The binder, an antibody Fv, covered a surface of a bacteriocin from Alphaproteobacteria formed by two helical stretches and the C-terminal loop. One helix presented acidic side chains and a tryptophan, the other was largely basic, and the loop offered prolines, a leucine and a phenylalanine before ending in glutamine.

Target sequence: MDHTDLPEDLAQALEETGAQAGWDGYSDELRADALAWIDAARTTTARSKRVDDVARFAGKGLPPTPFQ

Starting Fv: VH: QVQLVQSGAEVKKPGSSVKVSCKASGGTYEDHTISWVRQAPGQGLEYLGWIFPDAGITKYNEKFKGRVTITADKSTSTAYMELSSLRSEDTAVYYCARTDYDYDTGTYLEYWGQGTMVTVSS VL: DVVMTQSPLSLPVTLGQPASISCRSSQSLLYSDETNFLYWFQQRPGQSPRRLIYKGSNLDSGVPDRFSGSGSGTDFTLKISRVEAEDVGVYYCMQKIELPYTFGQGTKLEIK

This is the structural model for those sequences.
């Protein structure tokens, strides 16, 4: 539904991994939860890992790690 | 590796509230959830809800909406479950459970507290 | 709510023999047609529950390989290839496809 709020790093990760369709297939609630999870990271390293996890599992048709 | 220690047994009157704590020690991951599950005497397991403390996300079983509140204090590594307007059918052992994802092994690690008996009697 | 139905509810087994527990859900537990969000737990007498199997068939760390999970969609099975004395307890299936997460009613395994 609301795709205009996608952070640049997540958008790039989804494109690079070909996981955009998986992300678009998430429910609105799951996308909001995933974004809240990414935003809660306290370091750049932690944020990068969370972005990579979302892209990885969206590409597999699964929720990100904490939501499985 | 991670240990969950819950607060002690409680005896409560109907209409009152109870707040059960679940303190974690050990562990290295911030990506964890805390779930609350109860078991009435001689009965099966019933899910109450869960919290993802790092992201500030909480989900509840709608059966308990309005009576259960799940919170966490990250500074003390302690999760809480508060149940209000207690009834006799709320008599149960209340468990907390923590789920961590181990990125190194690709596996989910799950830990359970010892349980807290809550008895509601008039 | 997703209803989880286990059978049998009581399972007396001779030591060293196999055991099999069935779990059926009222709706499919497949996420995106790929992964079953079905979990198995063991509760030994007087103890907290312990997860044995996650996502249908994945064995938890430290769980003996005599335990296995199989099935897909709405029908799932937990198998113990050779029952040991320490396996006495109640076994629950649980779904995480839809809130609220729900458990089966439990299967009590005992040695006869």
């Amino acid at each position: 539904m609301d795709h205009t709020d996608l952070p640049e790093d997540l958008a790039q990760a989804l494109e690079e991994t070909g996981a955009q369709a998986g992300w678009d297939g998430y429910s609105d609630e799951l996308r909001a939860d995933a974004l809240a999870w990414i935003d809660a990271a306290r370091t750049t390293t932690a944020r990068s890992k969370r972005v990579d996890d979302v892209a990885r599992f969206a590409g597999k048709g699964l929720p990100p790690t904490p939501f499985q | 590796q991670v240990q969950l220690v819950q607060s002690g047994a409680e005896v409560k009157k109907p209409g009152s509230s109870v707040k059960v704590s679940c303190k974690a020690s050990g562990g290295t991951y911030e990506d964890h959830t805390i779930s609350w599950v109860r078991q009435a005497p001689g009965q099966g397991l019933e899910y109450l809800g869960w919290i993802f403390p790092d992201a500030g996300i909480t989900k509840y079983n709608e059966k308990f909406k309005g009576r259960v509140t799940i919170t966490a204090d990250k500074s003390t590594s302690t999760a809480y479950m508060e149940l209000s307007s207690l009834r006799s059918e709320d008599t149960a052992v209340y468990y907390c459970a923590r789920t961590d994802y181990d990125y190194d092994t690709g596996t989910y690690l799950e830990y359970w507290g010892q349980g807290t008996m809550v008895t509601v009697s008039s | 709510d997703v209803v989880m139905t286990q059978s049998p509810l009581s399972l007396p087994v001779t030591l060293g023999q196999p055991a099999s527990i069935s779990c059926r859900s009222s709706q499919s537990l497949l996420y995106s047609d790929e992964t079953n969000f079905l979990y198995w737990f063991q509760q030994r007498p007087g103890q907290s529950p312990r997860r044995l199997i996650y996502k249908g068939s994945n064995l938890d760390s430290g769980v003996p390989d005599r335990f296995s999970g199989s099935g897909s969609g709405t029908d799932f099975t937990l198998k113990i290839s050779r029952v040991e004395a320490e396996d006495v307890g109640v076994y629950y299936c649980m779904q995480k496809i839809e809130l609220p997460y729900t458990f089966g009613q439990g299967t009590k395994l005992e040695i006869k």

All structures and binding effects described here came from computation rather than measurement. Numbering is sequential along each chain. Binder residues carry a VH or VL label, and unlabelled residues belong to the target.

At the start, VH W50, F52, A55 and I57 gathered around target W37, P66 and F67. Beside them, VH D31 and D54 formed salt bridges with target R50, as did VH K59 with target E29 and D33. CDR-L1 lay over target G61 to P63, VH Y101 and Y108 rested against target T65, and both chains contacted Q68.

## Step 1: VH 54 and VL 34

VH D54F/VL E34G was predicted to be strongly deleterious. VH D54 had formed a salt bridge with target R50, whereas the phenylalanine leaned against R42. The glycine removed only a glancing contact with K60. Although VH E30 picked up a salt bridge to R50, losing the aspartate's charge pairing was a plausible cost. The starting design remained the parent sequence.

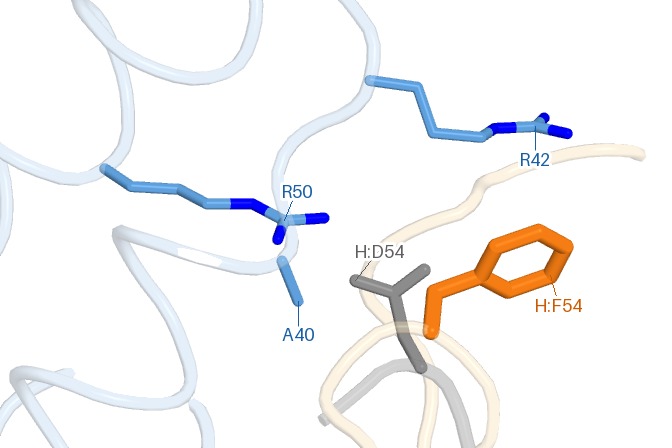
VH D54F is shown with the old side chain in gray, the new one in orange, and target A40, R42 and R50 in blue. Dashes in these pictures mark polar contacts in a single prediction; the discussion ignores those that don't recur across predictions.

## Step 2: VH 30 and 108

With VH E30Q/Y108H, predicted affinity was essentially unchanged, and the pair was not kept. The glutamine gave up a marginal contact with R50. The histidine retained neither the tyrosine's packing against T65 nor its hydrogen bond to Q68, and VH D31 stopped packing against W37. The tyrosine's contacts therefore appeared dispensable.

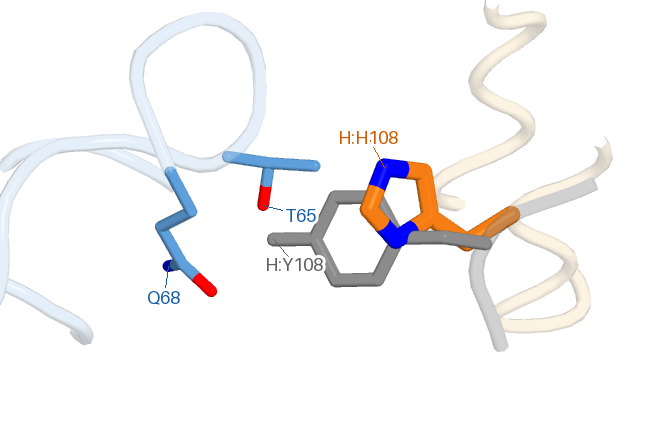
VH Y108H is shown with target T65 and Q68.

## Step 3: VH 57 and VL 31

VH I57H/VL Y31L came out behind in the prediction and was dropped. Histidine exchanged the isoleucine's packing against target D33 and F67 for a hydrogen bond to D33. Leucine reached only L62, where the tyrosine had spanned G61, L62 and P63, and VL S32 lost its hydrogen bond to the G61 backbone. Thinner coverage of either patch could have been responsible.

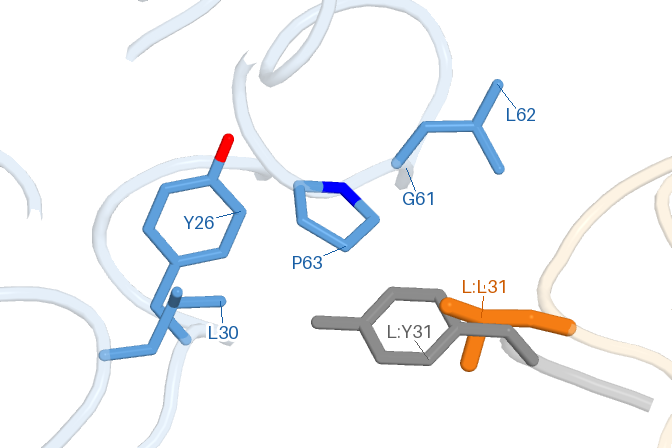
VL Y31L appears beside target Y26, L30, G61, L62 and P63.

## Step 4: VH 101 and VL 32

Predicted affinity decreased with VH Y101V/VL S32T, so the parent sequence stood. Valine still lay against T65, and threonine kept the hydrogen bond to the G61 backbone, though without the serine's packing there. VH Y103 gained contact with W37. These modest shifts did not clearly explain the decrease.

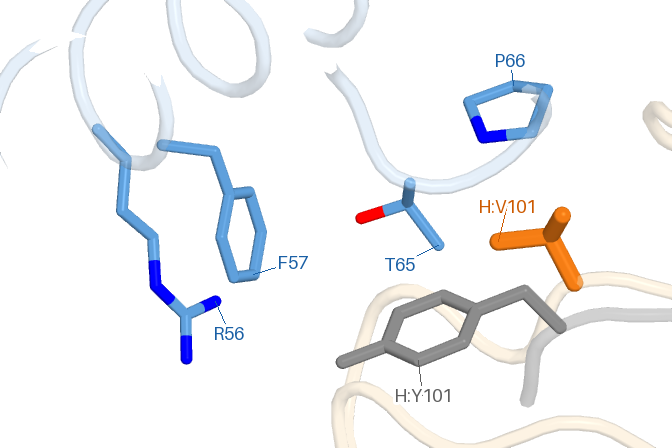
VH Y101V is shown among target R56, F57, T65 and P66.

## Step 5: VH 108 and VL 31

VH Y108W/VL Y31D was predicted to be deleterious and was set aside. Tryptophan rested against T65 and Q68 but lacked the tyrosine's hydrogen bond, while aspartate kept only L62 of the G61 to P63 stretch. VL F37 also lost P63, and VL K96 lost its hydrogen bond to the Q68 backbone. The hold on the loop seemed to loosen, though neither mutation could be singled out.

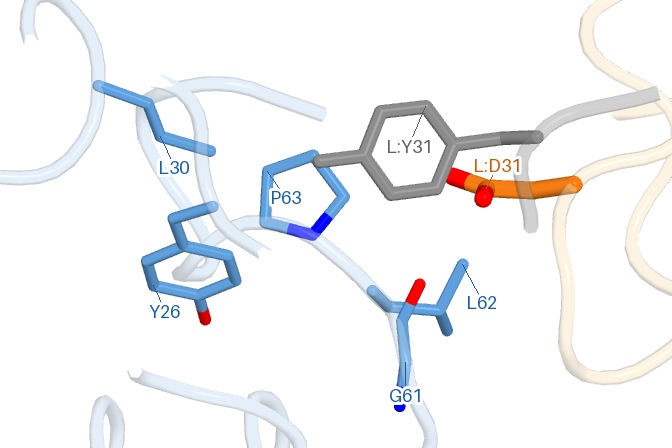
VL Y31D is drawn with target Y26, L30, G61, L62 and P63.

## Step 6: VH 52 and 108

VH F52L/Y108L came out far ahead in the prediction and became the parent sequence. VH L52 contacted the same W37, P66 and F67 as the phenylalanine had. VH L108 only grazed T65 and Q68, giving up the tyrosine's packing and hydrogen bond.

The contacts alone did not account for so large a gain. A branched, flexible leucine may have fitted between the target's rings better than a rigid phenyl group. The neutral result of replacing VH Y108 in step 2 also pointed toward VH 52, but the two mutations were not separated.

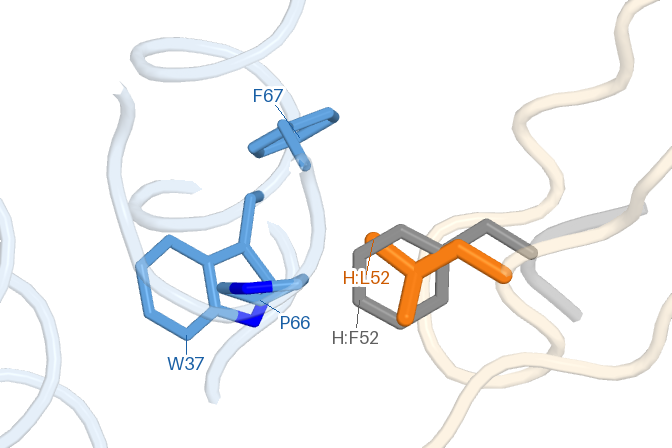
VH F52L is shown against target W37, P66 and F67.

## Step 7: VH 31 and 59

The prediction for VH D31T/K59R was neutral, and neither mutation was retained. Threonine lost the aspartate's salt bridge to R50 and hydrogen bond to W37, leaving a faint contact with that ring. Arginine preserved the salt bridges to target E29 and D33 and added packing against E29, while VH L108 settled against Q68. Gains may have offset losses, or VH D31 may have contributed little.

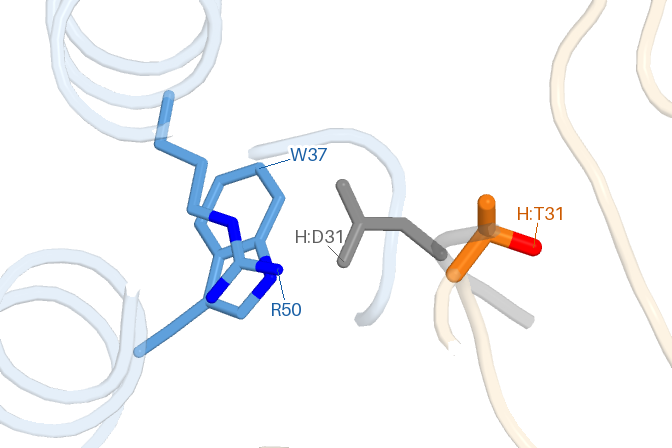
VH D31T appears with target W37 and R50.

## Step 8: VH 103 and VL 39

VH Y103F/VL Y39R came out level in the prediction and was not adopted. In the parent sequence, VH Y103 lay against target K49 and D53 and hydrogen-bonded to D53 and T65. Phenylalanine lost those bonds but kept the packing and added W37. Arginine gave up the hydrogen bond from VL Y39 to the Q68 backbone. New contacts elsewhere, including a salt bridge from VH D104 to K49, possibly compensated.

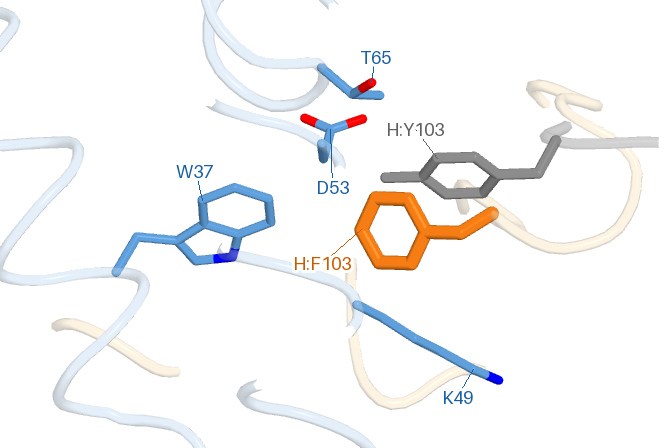
VH Y103F is shown with target W37, K49, D53 and T65.

## Step 9: VH 101 and VL 35

VH Y101G/VL T35I lowered predicted affinity and was discarded. VH Y101 had been lying against F57 and T65, while glycine scarcely reached T65. Isoleucine contacted L62 just as threonine had. Removal of the ring seemed the likelier cause, through lost packing or a more flexible CDR-H3, despite a new backbone hydrogen bond from VH Y103 to R56.

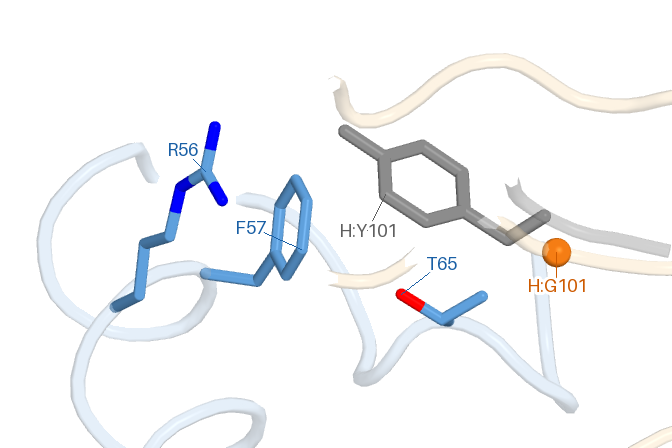
VH Y101G is drawn beside target R56, F57 and T65.

## Step 10: VH 52 and 101

For VH L52V/Y101D, predicted affinity decreased sharply, and the parent sequence was kept. The shorter valine reached F67 but no longer W37 or P66. Aspartate lost F57 and only skimmed T65. The hydrogen bond from VH D31 to W37 also disappeared, along with some CDR-L1 packing against L62 and P63. Both mutations withdrew nonpolar surface, so both may have contributed.

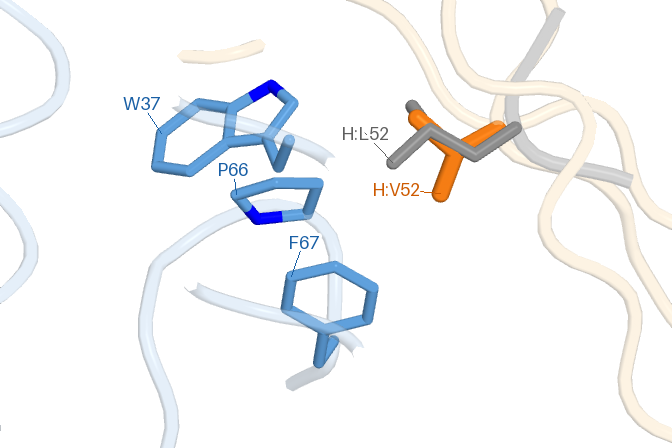
VH L52V appears with target W37, P66 and F67.

## Step 11: VH 106 and 108

VH G106E/L108W was predicted to be beneficial and joined VH L52 in the parent sequence. Where glycine had made no lasting contact, glutamate formed a salt bridge with R56 on the basic helix. The broad tryptophan ring lay against T65 and Q68, which leucine had only brushed. These additions apparently outweighed lost contacts between VL T35 and target L62 and between VL F37 and target P63. The same tryptophan had been part of a deleterious pair in step 5, so its own value remained uncertain.

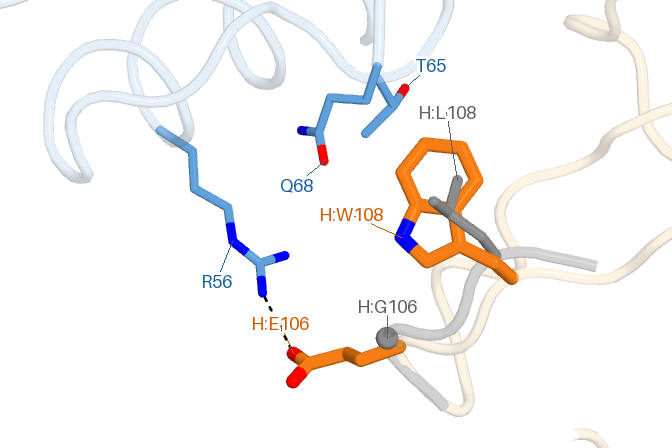
VH G106E/L108W is shown with target R56, T65 and Q68.

## Step 12: VH 52 and VL 96

VH L52Y/VL K96M fell far behind in the prediction and was rejected. Tyrosine kept W37 and P66 and added a hydrogen bond to W37, but lost F67. Methionine could not replace the lysine's hydrogen bond to the Q68 backbone. A poorly fitting ring, the loss of an amine near the target's C-terminus, or both could explain the drop, which came despite a new salt bridge from VH D54 to R42.

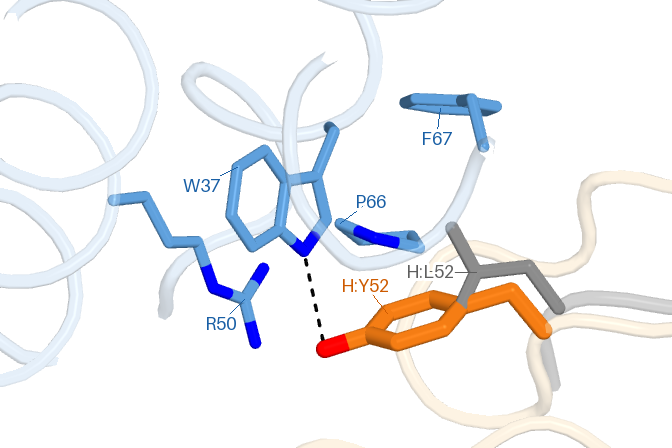
VH L52Y is drawn among target W37, R50, P66 and F67.

## Step 13: VH 103 and VL 31

VH Y103L/VL Y31D was predicted to be neutral and was not carried forward. Leucine lost the tyrosine's side-chain hydrogen bonds but nestled against W37, K49, R50, D53 and T65, with a backbone hydrogen bond to R56. Aspartate again contacted only L62, while VL S32 and VL D33 found target K60. VH T33 lost P66, and VH Y101 lost F57. The interface appeared to trade one set of contacts for a comparable one.

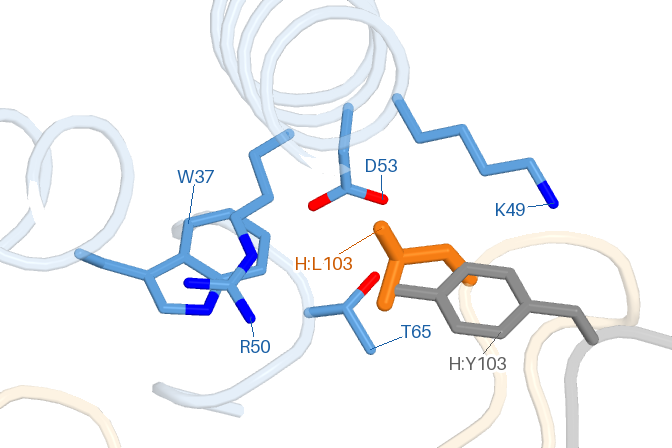
VH Y103L is shown with target W37, K49, R50, D53 and T65, the old binder superimposed on the new pose.

## Step 14: VH 101 and VL 31

Predicted affinity held steady with VH Y101F/VL Y31R, leaving the parent sequence in place. Phenylalanine kept T65 but lost F57. Arginine covered L62 and P63 and hydrogen-bonded to the G61 backbone, spanning much the same stretch as tyrosine. Set beside the valine, glycine and aspartate variants, this suggested that the ring at VH 101 mattered more than its hydroxyl or its contact with F57.

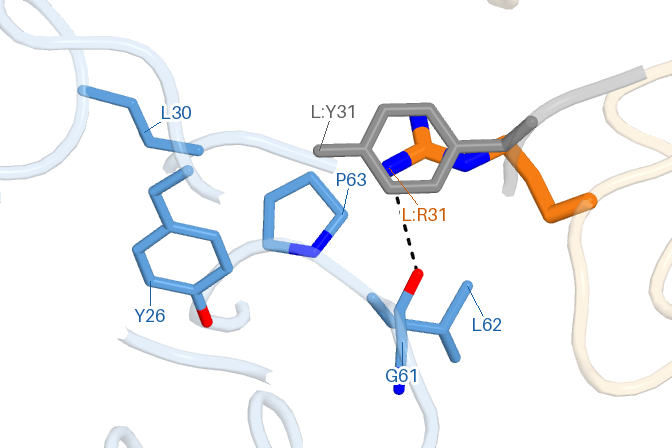
VL Y31R appears beside target Y26, L30, G61, L62 and P63.

## Step 15: VH 54 and 57

VH D54F/I57Y came out behind in the prediction and was not kept. Phenylalanine replaced the salt bridge to R50 with only slight contact with A40 and R50. Tyrosine preserved the isoleucine's packing against target D33 and F67 and added a hydrogen bond to D33, although VH L52 lost F67. As in step 1, the missing negative charge was a likely contributor.

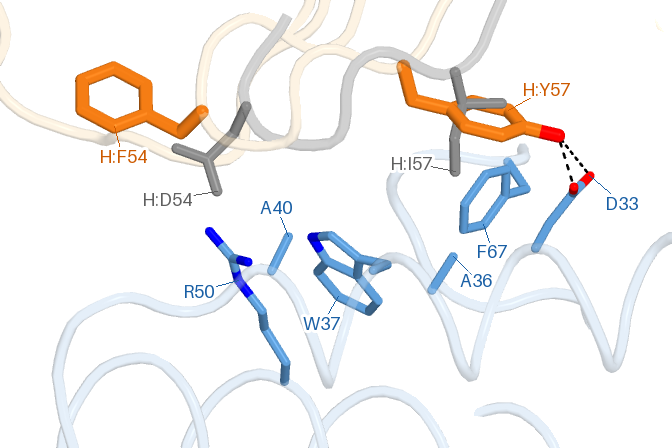
VH D54F/I57Y is shown with target D33, A36, W37, A40, R50 and F67.

## Step 16: VH 54 and 57

VH D54W/I57H brought a large decrease in predicted affinity and was dropped. Tryptophan likewise forfeited the salt bridge and hardly engaged A40 or R50. Histidine packed against and hydrogen-bonded to target D33 but lost F67, as in step 3. That loss might explain the steeper fall than in step 15, though the bulkier residue at VH 54 could too.

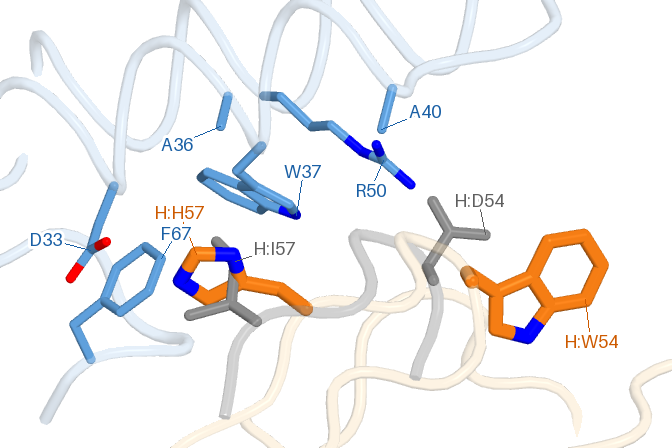
VH D54W/I57H is drawn with target D33, A36, W37, A40, R50 and F67.

## Step 17: VH 52 and 103

VH L52F/Y103K was predicted to be highly deleterious, and the parent sequence stayed. The restored phenylalanine contacted W37 and P66 but missed F67. Lysine lost the tyrosine's packing and hydrogen bonds and merely grazed target K49, whose like charge may have repelled it. VH T33 and VH Y101 also lost P66 and F57, respectively, while VL gained some loop contacts. The result fitted a preference for leucine at VH 52 without isolating it.

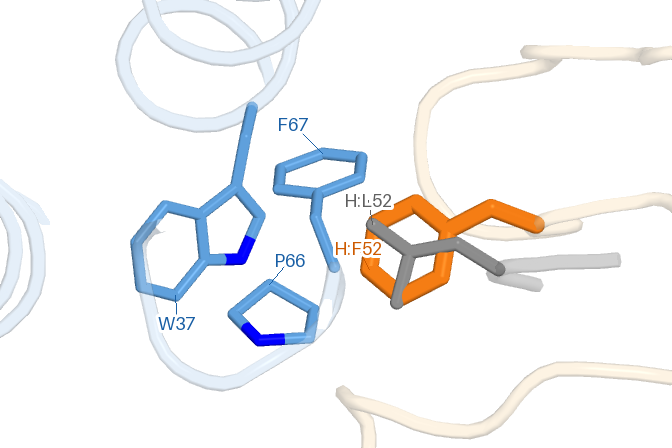
VH L52F appears against target W37, P66 and F67.

## The resulting design

The best design was the one from step 11, carrying VH F52L/G106E/Y108W relative to the start, with VL unchanged. Its predicted affinity was far higher than that of the starting Fv, and its interface was modelled with confidence.

Final Fv: VH: QVQLVQSGAEVKKPGSSVKVSCKASGGTYEDHTISWVRQAPGQGLEYLGWILPDAGITKYNEKFKGRVTITADKSTSTAYMELSSLRSEDTAVYYCARTDYDYDTETWLEYWGQGTMVTVSS VL: DVVMTQSPLSLPVTLGQPASISCRSSQSLLYSDETNFLYWFQQRPGQSPRRLIYKGSNLDSGVPDRFSGSGSGTDFTLKISRVEAEDVGVYYCMQKIELPYTFGQGTKLEIK

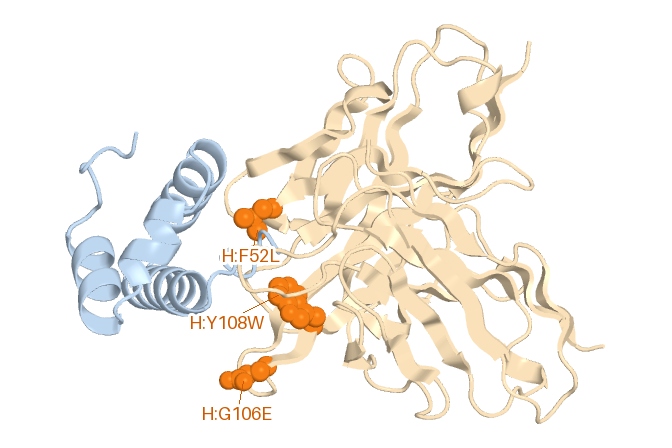
The whole final complex is shown with the target in pale blue, the binder in pale orange, and side chains that differ from the start as orange spheres.

## What the predictions favored

Because mutations came in pairs, each preference was an inference. At target W37, P66 and F67, the predictions favored medium-sized aliphatic side chains, VH L52 and I57, alongside VH W50. Every pair that replaced VH L52 with valine or an aromatic fell far behind, and both pairs containing VH I57H lost ground despite a new hydrogen bond.

Along the helices, the predictions favored complementary charge: acids at VH 54 and 106 facing target R50 and R56, and lysine or arginine at VH 59 facing target E29 and D33. Over the C-terminal loop, they favored an aromatic ring at VH 101, with less certain support for VH W108 and for the hydrogen bond from VL K96 to Q68. VH 103 accommodated tyrosine, phenylalanine or leucine. VL 31 covered the loop with tyrosine or arginine, while shorter residues there appeared only in neutral or deleterious pairs.

On this evidence, the changes to avoid were aromatics in place of VH D54 or VH L52, shortening VH L52, histidine at VH 57, removing the ring at VH 101, and possibly lysine at VH 103 beside the basic helix.